# Side-chain requirements of a minibinder against a DUF4286 protein

The starting design is a 91-residue minibinder that lies along a strand of its target, a DUF4286 domain-containing protein from Bacteroidota. All structures and binding outcomes described here are computed predictions, and none has been measured.

Target sequence: MVIYNVTTHVESSIEDSWLNWMKEKHLPEMLATKKFKAARIFKIISENDKGGVSYATQYHCDNRNSLEQYLNDFAVKLREDAVNKFGDRILSFRTELELIVQQP

Starting binder sequence: NNIMKIWMDIFGTNSDPVIKLVKKSLKKLAEDGVEVEVNLYPKELNQDKRYFIVRLLYAFKDVIKQHGFPKAADKLYKGIKEIEELIEELQ

The two are predicted to dock like this:
């Protein structure tokens, strides 16, 4: 299992709008690509919330090949949708995680 | 050697001295196994937007520390402090 993790830093003024857009539009569209089995959004717990807040969105892939197909076929368009909607009020970085060990 | 590859999306211009220092600070992390590719969307930044990038960098520092790159996290923290000083000087 591979996790495509997107950490997004969001201006406080648009936090609720961004969360609603993620829930109602973007996550459904990501899942509709059929390259991810599930998605979860976590608020990153921090003592510094002046001007912004960070979220980790984790997309679960069966394998590396599914993620590569998403990156090749869908990612440019779906990332552009976020930039077109929110502009410079969101910044992000992306990591890829591989499941090595799971205990109950 | 463990290598973590990162793709980072930020706004700014290549002529902005804050952006230059951000890129320099991120490039130094490669020596400790954290390779960062910056995708820069062109836009002139005000001081509030420069500090907004600093907050992303604090989040990134915590992530790389949690993923087992404490030397890179320490280097980034020092770089963030230099970036904050530069933004303050530009006011």

The binder's first strand pairs with the target through backbone hydrogen bonds from W7 to target R94 and from D9 to target S92. This strand and the binder's second helix together cover two hydrophobic residues: I6, M8, L56, F60 and V63 gather around target F93, while I10, F11, F52, I53 and L56 meet target L91. Nearby, binder K43 and K49 form salt bridges with acidic target side chains.

Each mutant is made from, and compared with, the running best, initially the starting design. Target residues are identified as such; all others belong to the binder.

## K49Y and F52G

In terms of predicted binding, K49Y with F52G is a step backward from the running best. Both sites lie in the second helix. Tyrosine rests against target D88 and L91 but loses the lysine's salt bridges to target E11 and D88. Glycine gives up nearly all of the phenylalanine's packing on target H9 to E11 and R89 to L91. Either loss could be responsible, and neither mutation is kept.

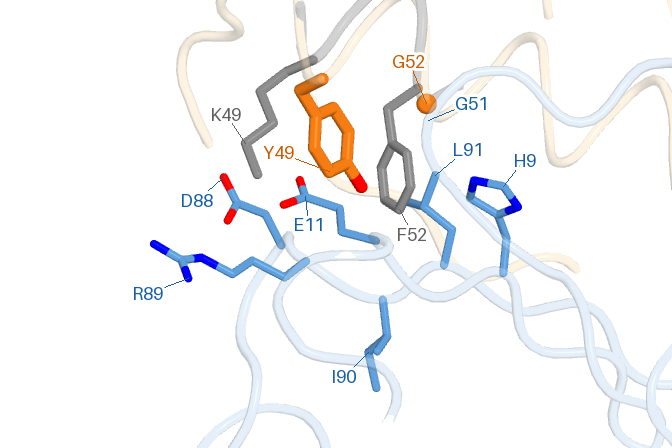
K49Y and F52G near target H9, E11, D88 and L91, with old side chains in gray, new ones in orange and target residues in blue. In every panel, a dashed line is a polar contact in that particular model; the text follows the consensus of the predictions, so the two can differ.

## F52I

The F52I mutant is predicted to be an impaired binder and is set aside. Isoleucine reaches target H9 and E11 but not V10 or R89 to L91, and binder F11 also loses target L91. In this background, the broad ring may help by spanning both target segments.

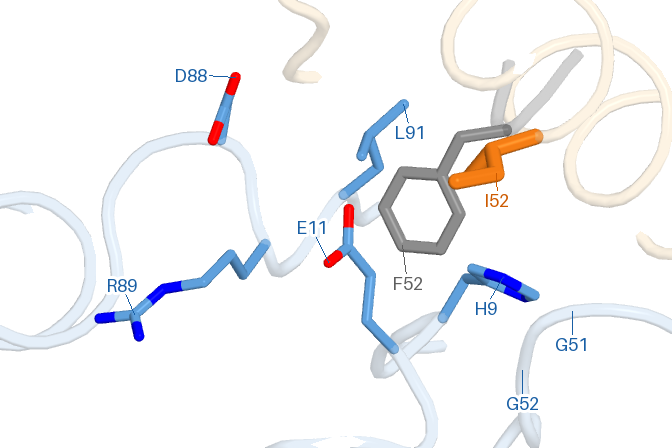
F52I near target H9, E11, R89 and L91.

## K43S

K43S is classed as neutral for predicted affinity and is not adopted. This loop residue trades packing and a salt bridge with target D88 for a hydrogen bond to the same residue. That bond, or a new salt bridge from R55 to target D49, may offset the loss.

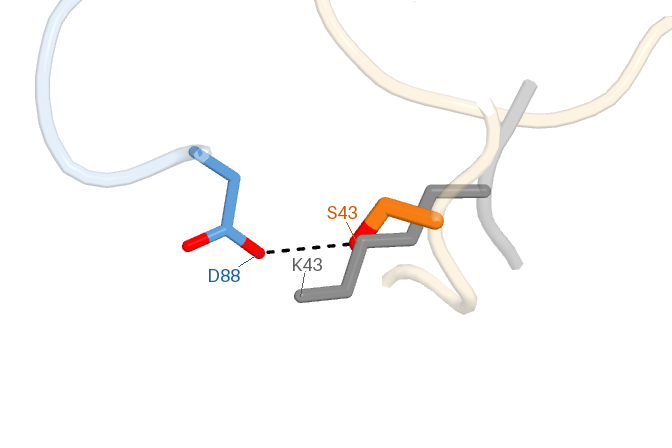
K43S beside target D88.

## F60L

With F60L, modelled target engagement improves, and this mutant becomes the running best. Both side chains pack from the second helix onto target F93, so the contacts alone do not explain the gain. The smaller leucine may fit more comfortably among the binder residues surrounding that ring.

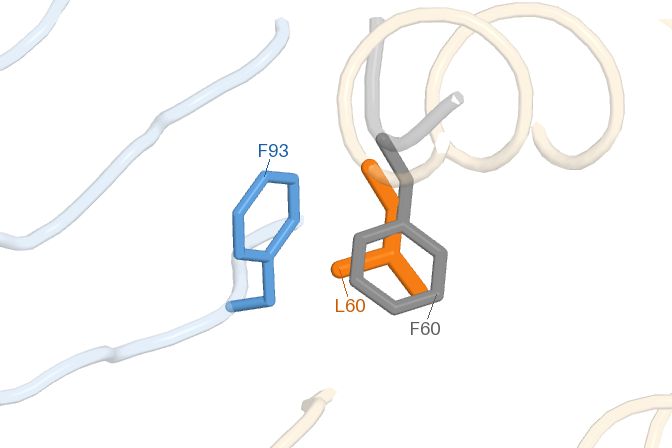
F60L beside target F93.

## K49Q

Following K49Q, predicted affinity decreases relative to the running best. Lysine forms salt bridges with target E11 and D88, packing against the latter and hydrogen bonding to its backbone. Glutamine offers only a hydrogen bond to target D88. A neutral amide seems a poor substitute for a positive charge between two carboxylates, and K49 stays.

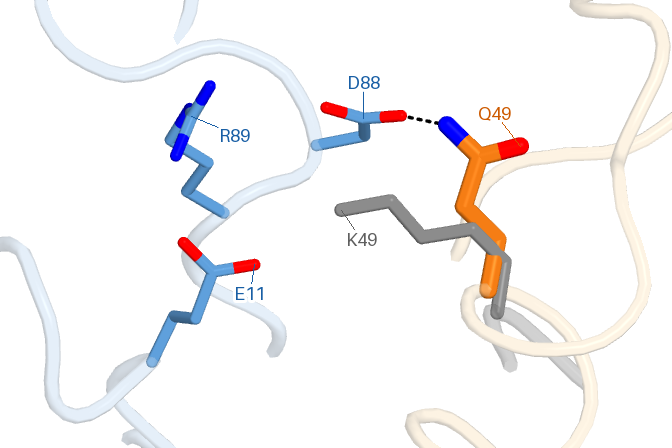
K49Q near target E11, D88 and R89.

## V63H

The computed binding verdict on V63H is a large improvement, and it joins F60L in the running best. Valine, in the second helix, contacts only target F93. Histidine keeps that contact and also reaches target T95, both packing against it and forming a hydrogen bond. A polar ring plausibly suits this boundary between an aromatic residue and a hydroxyl-bearing one.

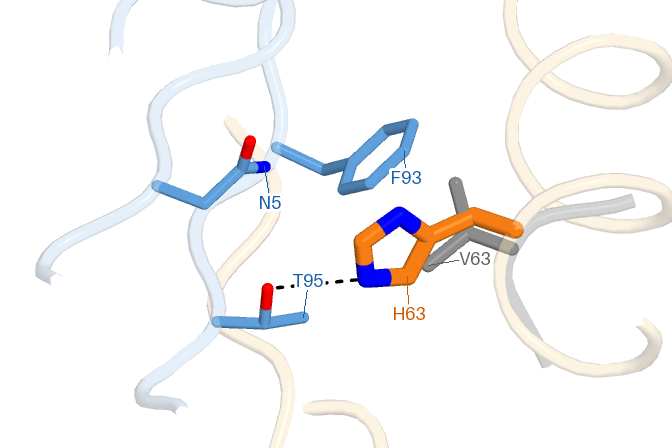
V63H near target N5, F93 and T95.

## K5R and I6V

For predicted binding, K5R with I6V is neither a gain nor a loss, and the pair is not kept. In the first strand, arginine only grazes target R94 to E96, much as lysine grazes target R94 and T95. Valine preserves the isoleucine's packing on target F93 and T95. H63 gains contact with target N5, without evident benefit.

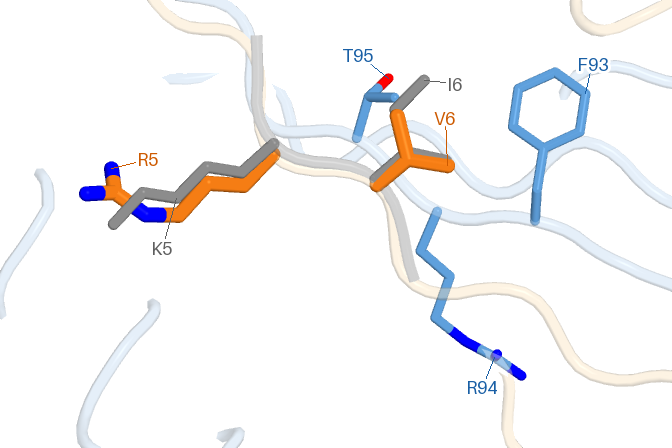
K5R and I6V along target F93, R94 and T95.

## L60V

The L60V mutant is expected to be an equivalent binder, so leucine remains. Valine still rests against target F93, suggesting that either aliphatic side chain supplies enough hydrophobic surface here.

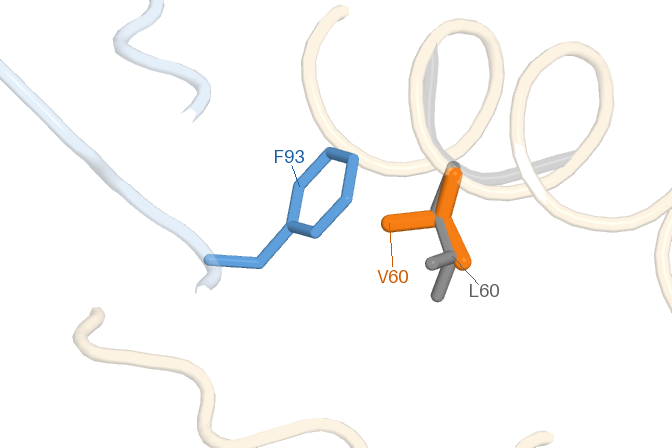
L60V beside target F93.

## K49R and F52A

Together, K49R and F52A are predicted to be affinity-neutral and are not carried forward. Arginine keeps the salt bridge to target E11 and the backbone hydrogen bond to target D88, though not the second salt bridge. Alanine merely brushes target H9 and L91, while R55 gains a hydrogen bond to target H9. The ring's loss may be compensated, or may matter less now that L60 and H63 are present.

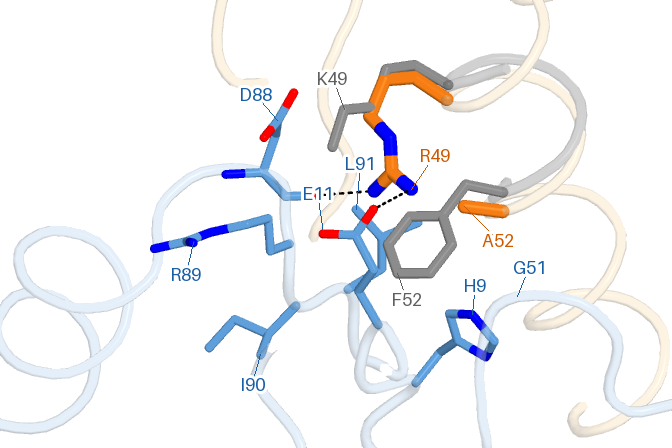
K49R and F52A near target H9, E11, D88 and L91.

## R55Y

R55Y leaves modelled target engagement comparable to the running best and is not retained. Arginine packs from the second helix against target H9 and K50, whereas tyrosine meets only the histidine. Neither the charge nor the contact with target K50 appears essential.

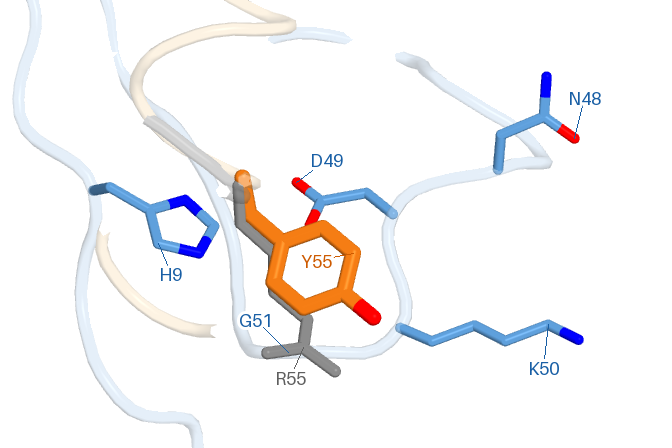
R55Y near target H9 and N48 to G51.

## I53L

Predicted affinity is maintained following I53L, and isoleucine stays. Both isomers pack from the second helix on target L91, consistent with a conservative exchange. Elsewhere, I10 loses target L91, while R55 gains packing and a hydrogen bond to the backbone of target N48.

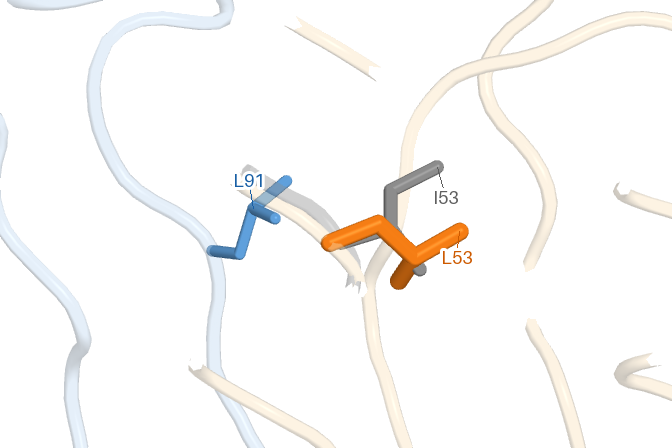
I53L beside target L91.

## D9F and F52V

Computed binding holds steady with D9F and F52V, and neither is adopted. Phenylalanine at position 9 replaces a salt bridge to target R94 with packing on target R79 and R94. The hydrogen bond to target S92 survives, as it involves only backbone atoms. Valine at position 52 retains just target H9 and L91. The two mutations may each be harmless, or may cancel.

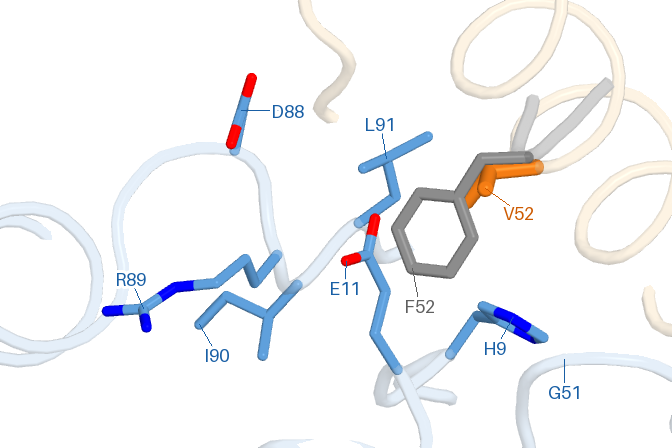
F52V near target H9, E11 and L91.

## K43Y and L56S

K43Y with L56S is a step backward in predicted binding, and the pair is discarded. Tyrosine keeps packing on target D88 but exchanges the salt bridge for a hydrogen bond. Serine, in the second helix, retains target H9 and L91 but loses target S92 and F93. Since K43S tolerates losing the same salt bridge, the missing leucine is the likelier cause, although no mutant isolates it.

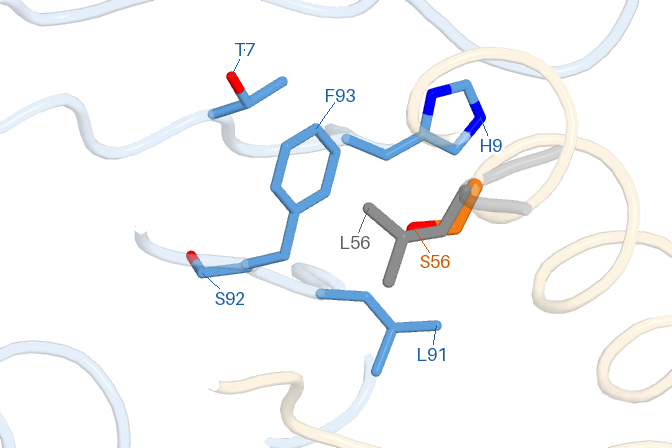
L56S near target H9, L91, S92 and F93.

## F52L

The F52L mutant is modelled as an equivalent binder, and phenylalanine is retained. Of the ring's broad contacts, leucine keeps only target E11, and K49 loses its hydrogen bond to the backbone of target D88. The contrast with F52I may reflect the changed background more than any difference between the isomers.

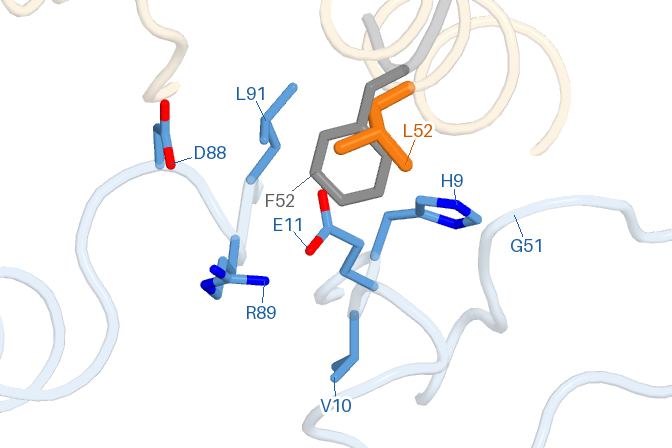
F52L near target H9, V10, E11 and L91.

## F52D

F52D falls in the neutral class for predicted affinity and is not kept. Aspartate packs against target H9 and hydrogen bonds to it, but gives up the other ring contacts and places a negative charge near target E11. Tolerance of so drastic a change supports the inference that this background depends little on position 52.

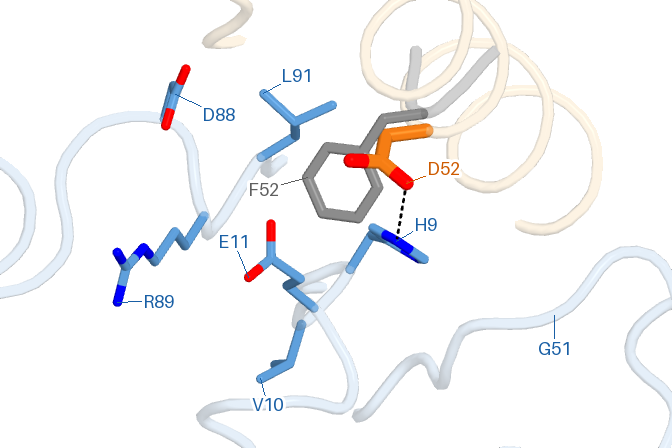
F52D near target H9, V10, E11 and L91.

## L60Y

With L60Y, predicted target engagement is greatly reduced, so leucine stays. Tyrosine still contacts target F93, and the contacts offer no explanation. Given that leucine outperforms phenylalanine and valine matches leucine, an aromatic ring may crowd this site, with a hydroxyl in hydrophobic surroundings adding a further cost.

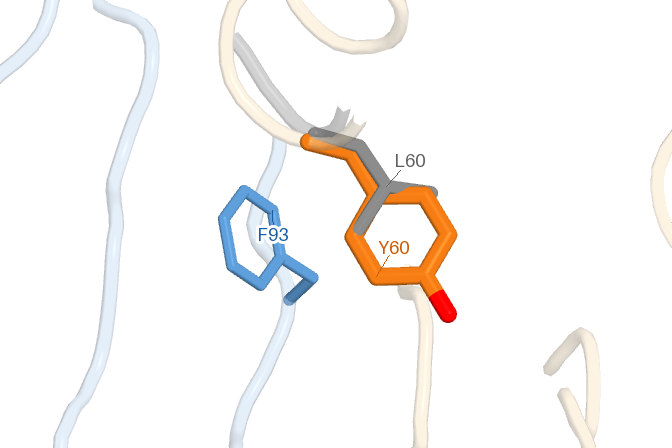
L60Y beside target F93.

## A59R

After A59R, computed affinity is maintained, and the running best is unchanged. Alanine, in the second helix, lies just within reach of target T7, S54 and F93. The longer arginine packs on target I44 and S54 but forms no salt bridge, and the added contact brings no evident advantage.

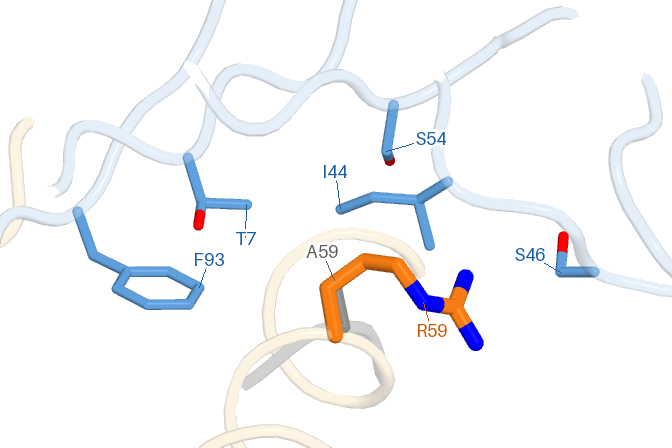
A59R near target T7, I44, S54 and F93.

## M8D

Predicted binding worsens sharply with M8D, which is rejected. Methionine packs from the first strand onto target F93, whereas aspartate finds no stable partner. The binder shifts: I6 leaves target F93 and T95, V36 takes its place, and W7 loses its backbone hydrogen bond to target R94. The cost of burying a charge probably disrupts the strand pairing.

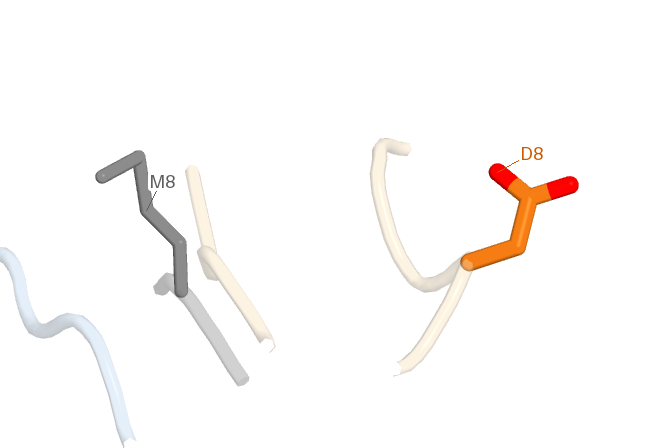
M8D, with the old binder laid onto the new pose and no target residue close enough to be drawn.

## I6V and R55G

In terms of predicted binding, I6V with R55G is an improvement, and both enter the running best. Valine preserves packing on target F93 and T95. Glycine gives up the arginine's packing on target H9 and K50, but its neighbors gain contacts: F52 with target G51, V54 with target K50, and Y58 with target N48. Removing a long side chain may let the helix and this target loop settle together. The neutral result for I6V with K5R fits that reading, although R55G is never tested alone.

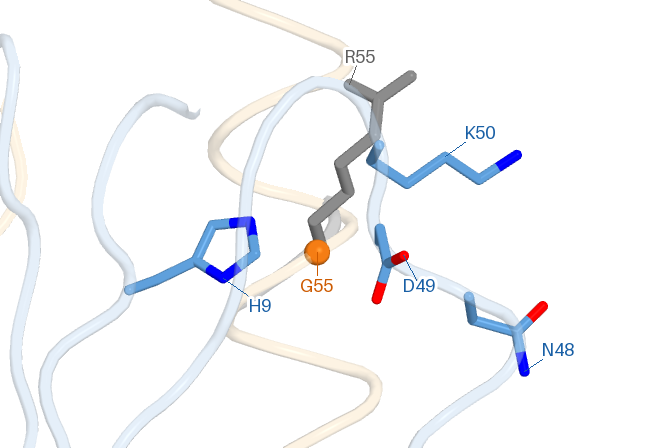
R55G near target H9, N48, D49 and K50.

## The resulting design

The overall best design carries I6V, R55G, F60L and V63H. Its predicted binding is far better than that of the start, and its interface is modelled with confidence. The original strand pairing persists, and further contacts include M4 with target T95, H67 with target L97, and a salt bridge from E84 to target K50.

Final binder sequence: NNIMKVWMDIFGTNSDPVIKLVKKSLKKLAEDGVEVEVNLYPKELNQDKRYFIVGLLYALKDHIKQHGFPKAADKLYKGIKEIEELIEELQ

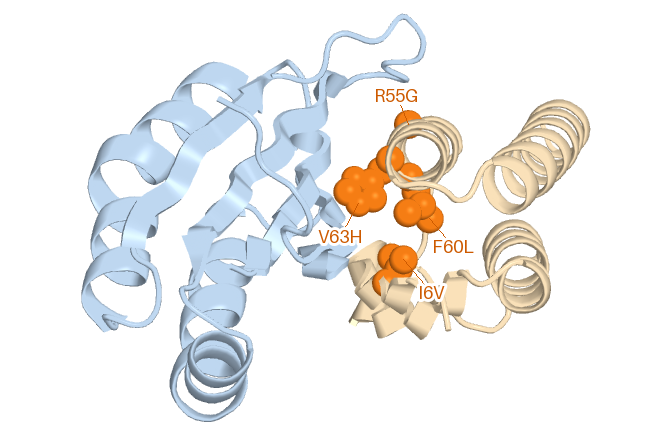
The whole final complex, with the target in pale blue, the binder in pale orange and the side chains that differ from the start as orange spheres.

## What the target asks of a binder

The predictions favor a binder strand paired with target S92 and R94, backed by hydrophobic packing over target L91 and F93. Around target F93, they favor methionine at binder position 8, probably leucine at 56, a modest aliphatic residue such as leucine or valine at 60, and a histidine at 63 that also hydrogen bonds to target T95. Position 49 is best kept positively charged, facing target E11 and D88. Glycine at 55, in combination with valine at 6, appears to suit the target loop from N48 to G51.

Positions 43, 53 and 59 tolerate the single mutations tried. Phenylalanine at 52 matters in the starting design but seems dispensable once L60 and H63 are in place. The predictions argue against removing the charge at 49, and most strongly against aspartate at 8 or tyrosine at 60, both of which bring a polar group to the hydrophobic cluster around target F93.